# Nanobody substitutions against Spiroplasma 2-C-methyl-D-erythritol 2,4-cyclodiphosphate synthase

Target sequence: MFRIGFSKDRHILTLGKGLTLGAVNVPSVFKAKAYSDGDVLLHAICESLYGAMGMDDLGTYFNKNTKPKGFSSTEIVEDVLKNLKEKEYKIENIDTLIVLDKPNLKEYKSTIKESVCNLFNLKLEQVSIKATTSEYTNENILDVFSNVLISKGE

Starting nanobody, numbered sequentially along the chain: QVQLVESGGGLVQAGDSLRLSCAASGLFFGEYDLGWFRQAPGREREFVASIIWSFGSAYGTDSVKGRFAISRDNAKNTMYLQMNSLKPEDTAVYYCAALVMLRRGKFKIYWGQGTQVTVSS

Predicted starting complex, target first:
């Protein structure tokens, strides 16, 4: 049995110490505005996995009542993995697209891919980290789209 | 023409305090995200602190947390960095920055020319 999940996550950029993407620090004068550590990539992946399991959005489980400001998005990954295990699902693949005008992610995509594989216990061929620009129409925005496929034995 | 001018740097002893100022002309600080960055010799420019204009939220890097505070005075169109309990590793040129939306979807960061802070042991 197979199920798909999809999510899109958007964050506004501001002055900061850098971007966190897939638990990788990408040097920048920008950061993502977020209650968490601002890891938009992990947010999108985890939300799409909750969707594939028929669960609610991230804000239902991770909010000001349940987590302190600045909490690590790897805590969301831990919860997702716990739920996948309890429901006897496995991840078949993760396919992502990052829309970001600055900085250029070309030199970081392989490191981000490796980090996501490690976090979710996946092989490199199971994860795609794609990047594009908004054609410089939305320089203050970081968007991430995530599609996932999960499976369960019949 | 946008100009940002820092002042208040100098030579101090470890444990001292300094207050840096950043005066703006050509923009109103109350409408933009503001920040302080610093650069030590031979190092990359690093983030120190920022303030988000719409909510006044302040953010600081871990190494200065609890010691430095960013603020602004909209009437004077001036931003401040209060630096307490200074350490030799805080020695750097300090730059103020304003993040400005030039047109829909585009930004520019305006930088000051910097002010030297030197902390002797």

All structures here are predicted, and each change in binding reflects how a model scores the interface rather than a measurement.

## Y32N

Y32N, in CDR1, outperforms the starting nanobody in silico and becomes the parent. Neither tyrosine nor asparagine keeps a stable contact with the target, so the contacts do not explain the gain.

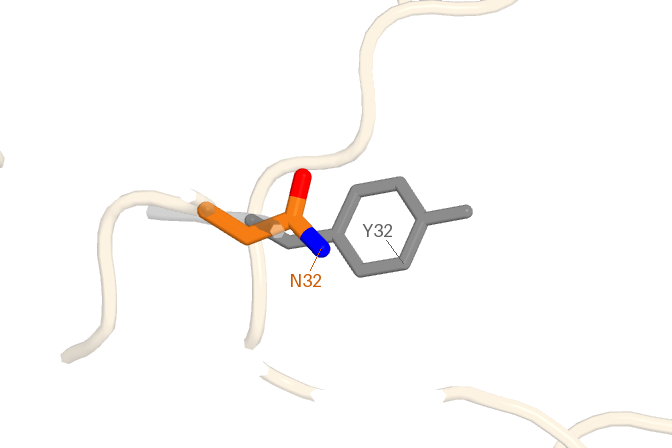
Y32N, with no target residue near enough to draw; close-ups show old side chains in gray, new ones in orange and target residues in blue. Throughout, dashed lines are the polar contacts of just the one model drawn; some don't hold up in repeat predictions, and the text doesn't count them.

## K106R

K106R, in CDR3, is predicted to be deleterious and is dropped. The lysine hydrogen-bonds to the backbone of target Y136 and forms a salt bridge with target E139. Arginine still rests against E139 but makes neither bond, suggesting that positive charge alone cannot replace lysine's geometry.

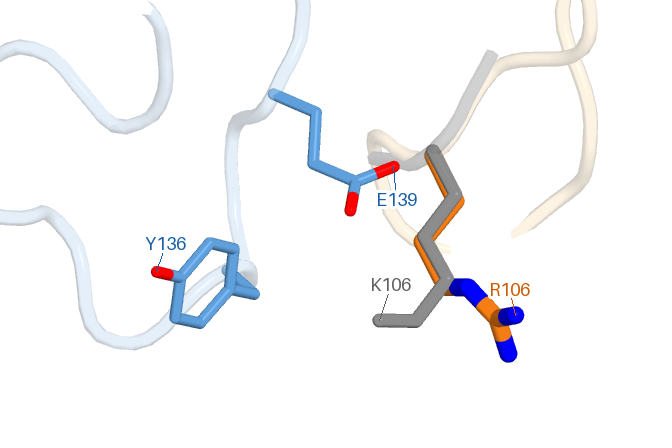
K106R beside target Y136 and E139.

## L34F, S50L, F55N and F107W

Combining L34F, S50L, F55N and F107W lowers computed binding, so the parent stays. In CDR2, L50 gains contact with target L15, but N55 gives up the phenylalanine's contacts with target K33, A34 and K69. In CDR3, W107 trades target F30 and E139 for L13, while F34 in CDR1 remains peripheral. The unchanged binder I52 also loses target T14 and K33. These losses may outweigh the new hydrophobic contacts.

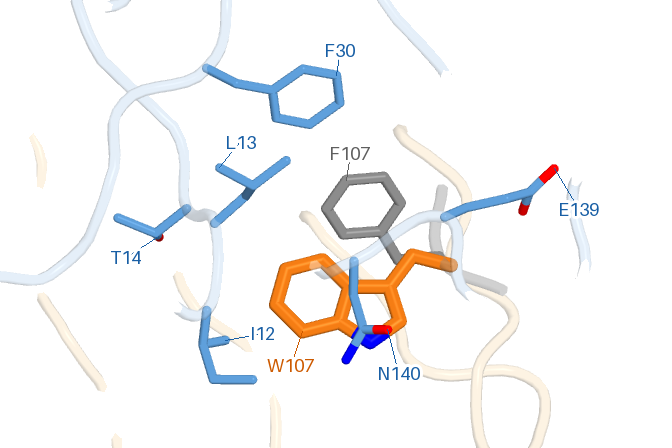
F107W among target L13, F30, E139 and N140.

## L34F, G35P, W53R and F55M

With L34F, G35P, W53R and F55M, the design ranks far worse and is discarded. P35 in CDR1 settles against target L15, but F34, R53 and M55 make no lasting contact. Binder D33 loses its hydrogen bond to target T14 and its salt bridge to target K33, and binder I52 leaves T14. Proline may distort the neighbouring backbone, though no single substitution can be blamed.

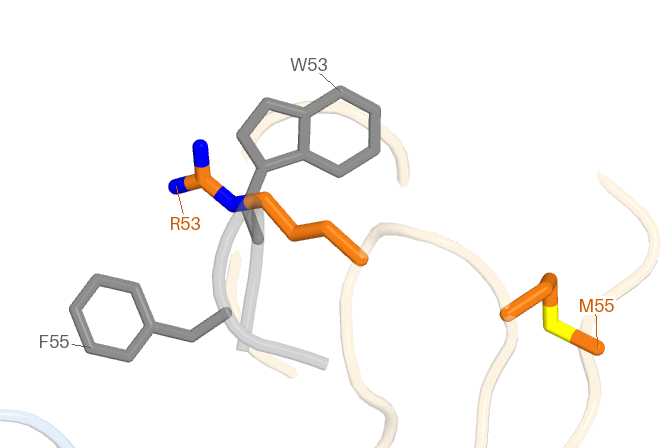
F55M and W53R, with the old binder laid onto the new pose and no target residue near enough to draw.

## L99I

L99I, in CDR3, underperforms in silico and is not kept. Both isomers lie against target T14 and L15, so the contacts offer no explanation. Isoleucine branches closer to the backbone and may fit this surface less comfortably.

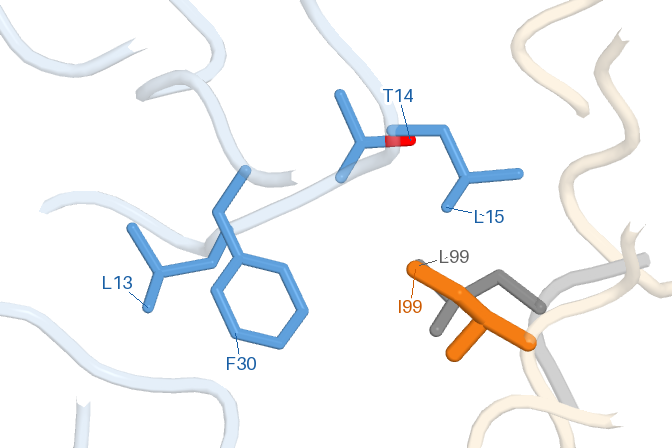
L99I with target L13, T14, L15 and F30.

## S50Y, A97P, L99Q and I109V

The design carrying S50Y, A97P, L99Q and I109V is far inferior by the score, leaving the parent unchanged. Q99 hydrogen-bonds to the backbone of target L13 and L15, P97 moves against L15, and V109 retains target L15 and F30. Y50 only grazes target K31. Meanwhile, binder D33 again loses both its bonds and binder I52 leaves target T14. New hydrogen bonds evidently need not compensate for disruption nearby.

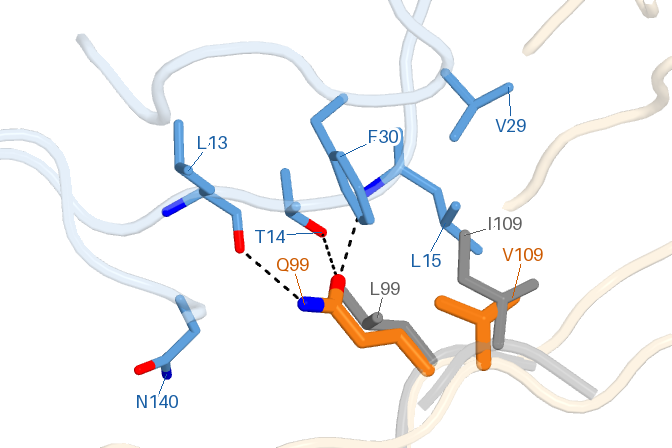
L99Q and I109V near target L13, T14, L15 and F30.

## D33S, L34F, R104H and G105S

Together, D33S, L34F, R104H and G105S rank worse and are set aside. S33 exchanges the aspartate's bonds to target T14 and K33 for a hydrogen bond to the target L15 backbone, while nestling against T14 and L15. F34 and H104 stay marginal, and S105 preserves the backbone hydrogen bond to target E139. Binder S50 and Y59 gain contacts, whereas binder I109 loses L15. This mixed picture reveals no clear cause.

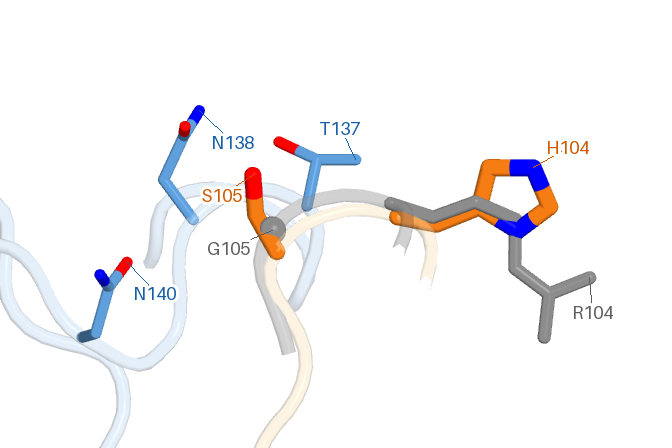
G105S and R104H near target T137, N138 and N140.

## D33E, G35S, I52K and S57D

Computed binding goes down with D33E, G35S, I52K and S57D, and none is retained. The longer E33 keeps the aspartate's charge but neither of its bonds. K52 loses the isoleucine's contacts with target T14 and K33, perhaps because a lysine is unwelcome beside another positive charge. S35 only brushes target L15, and D57 finds no partner. New hydrogen bonds from binder Y59 to target L15 and K31 apparently fall short of making up the difference.

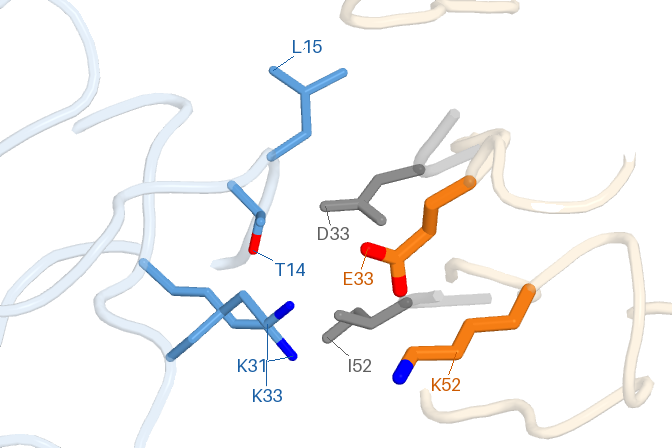
D33E and I52K with target T14, L15, K31 and K33.

## L99G

L99G is inferior by the score, so leucine stays. Without a side chain, position 99 loses target T14 and scarcely reaches target L15. Binder D33 and I52 also let go of target K33. The side chain probably both covers a hydrophobic patch and steadies neighbouring contacts.

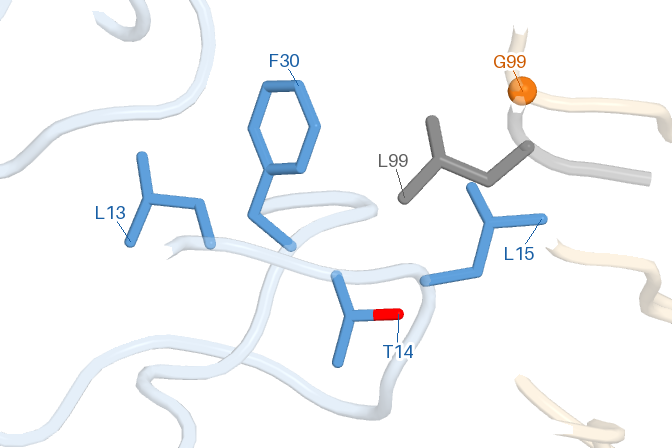
L99G beside target L13, T14, L15 and F30.

## I109F

I109F, in CDR3, is predicted to be strongly deleterious and is rejected. Isoleucine touches target L15 and F30, whereas phenylalanine touches L15 and V29. Further away, binder D33 and I52 lose target K33, and binder M101 loses target N140. The ring seems too bulky here and may shift the whole nanobody.

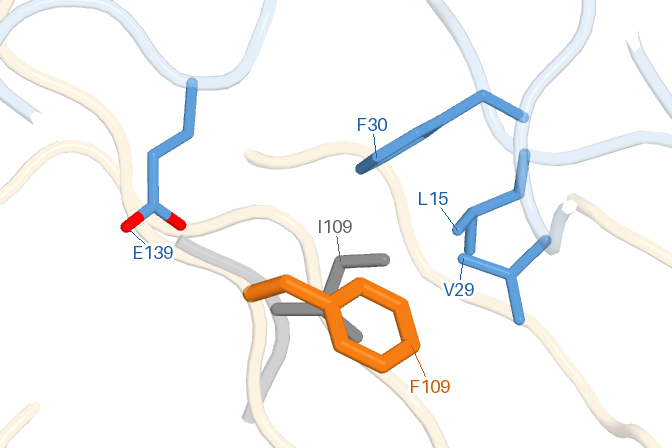
I109F with target L15, V29, F30 and E139, the old binder laid onto the new pose.

## D33S, S57E, M101L and F107A

The set D33S, S57E, M101L and F107A ranks better and becomes the parent. In CDR2, E57 forms a salt bridge with target K69, which neither serine nor the earlier, shorter aspartate made. S33 again bonds to the target L15 backbone, and binder F47 and S50 gain contacts with L15. L101 keeps target N140. A107 gives up target F30 and N140 but hydrogen-bonds to target E139 through its backbone, so an aromatic ring appears dispensable there. D33S also appeared in a lower-ranked design, a reminder that the credit belongs to the combination.

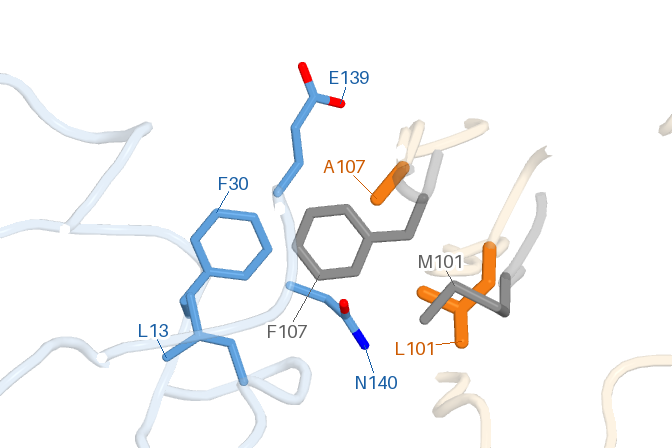
F107A and M101L near target L13, F30, E139 and N140.

## F55D, A58T, L99F and I109V

Computed binding goes up with F55D, A58T, L99F and I109V, and all four carry forward. In this parent, F55 and A58 have no persistent contacts. D55 now forms a salt bridge with target K33, and T58 makes a backbone hydrogen bond to target K69. F99 leaves target T14 but spans L13, L15, F30 and N140, while V109 releases target V29 and keeps L15 and F30. The small residues at 107 and 109 may make room for the new ring, although no design isolates that effect.

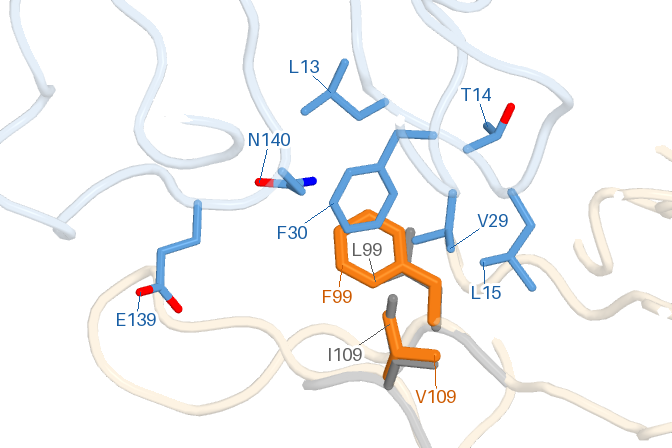
L99F and I109V among target L13, L15, V29, F30 and N140.

## K106R

On this parent, K106R is predicted to be neutral, and lysine is retained. Arginine again forfeits the hydrogen bond to the target Y136 backbone, but now lies against both Y136 and E139. That extra contact, and having no salt bridge to lose this time, may explain why it is tolerated.

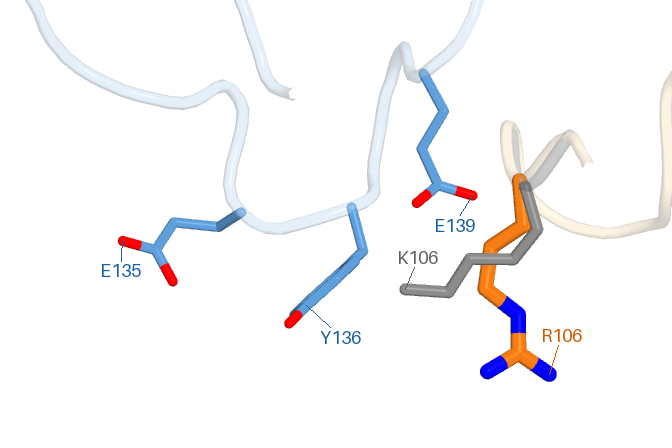
K106R with target E135, Y136 and E139.

## S33T, T58K, G105N and K106R

Making S33T, T58K, G105N and K106R gives a design that underperforms in silico and is dropped. Hydrogen bonds disappear from position 33 to target L15, from 58 to target K69 and from 106 to target Y136. Binder V109 also loses L15. N105 keeps the backbone bond to target E139, and R106 gains a salt bridge with it, but these seem insufficient to offset the losses.

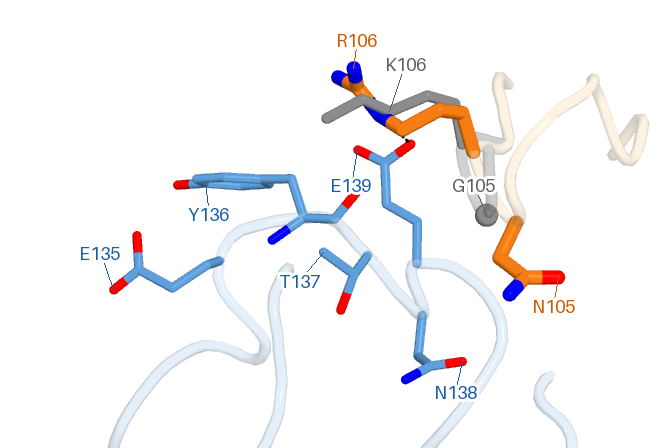
G105N and K106R near target Y136, T137, N138 and E139.

## S33G, D55N, F99W and G105N

S33G, D55N, F99W and G105N together rank far worse, so the parent stands. G33 loses the serine's hydrogen bond to target L15, and uncharged N55 cannot sustain the salt bridge to target K33. The larger W99 keeps target L15, F30 and N140 but loses L13, while N105 preserves its backbone bond. Binder I52, K106 and V109 each shed a contact too, suggesting a loosening across the interface.

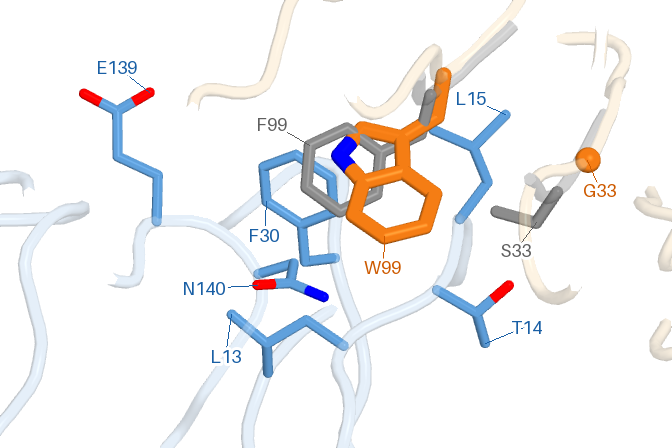
F99W and S33G with target L13, T14, L15 and F30.

## What the target wants from a binder

The best design carries Y32N, D33S, F55D, S57E, A58T, L99F, M101L, F107A and I109V. It ranks far better than the start, and its interface is predicted with confidence.

Final sequence: QVQLVESGGGLVQAGDSLRLSCAASGLFFGENSLGWFRQAPGREREFVASIIWSDGETYGTDSVKGRFAISRDNAKNTMYLQMNSLKPEDTAVYYCAAFVLLRRGKAKVYWGQGTQVTVSS

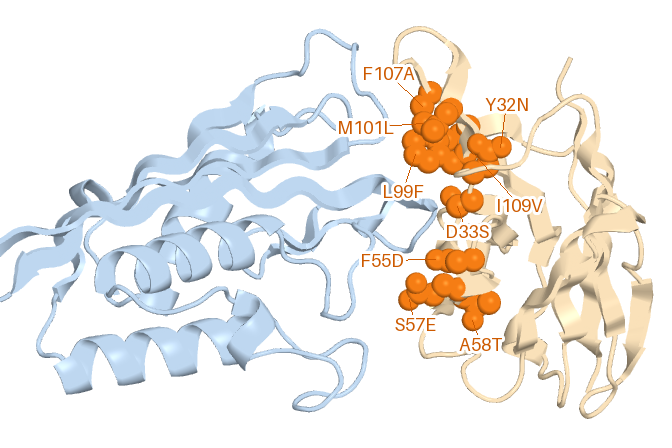
The final complex, with the target in pale blue, the binder in pale orange and side chains that differ from the start as orange spheres.

The predictions favor closely fitted hydrophobic cover over target L13, L15, V29 and F30. Binder F99 and V109 supply it, helped by framework F37 and W111, while framework F47 rests on target G16 and K17. Small hydroxyl side chains at binder 33 and 50 bond to the target L15 backbone, and binder I52 covers target T14 and K33.

At the edges, the predictions favor acidic residues at binder 55 and 57, facing target K33 and K69. CDR3 holds target E139 through the backbone of G105 and A107, with K106 bonding to target Y136 and L101 touching target N140. Asparagine is preferred to tyrosine at binder 32, for no evident structural reason.

Single substitutions argue against glycine or isoleucine at 99 and especially phenylalanine at 109, and arginine at 106 offers no predicted gain. Combined substitutions cast weaker suspicion on proline at 35 or 97, lysine at 52 or 58, and tryptophan at 99 or 107. Most of the final substitutions arrived in groups, so the predictions support them as sets.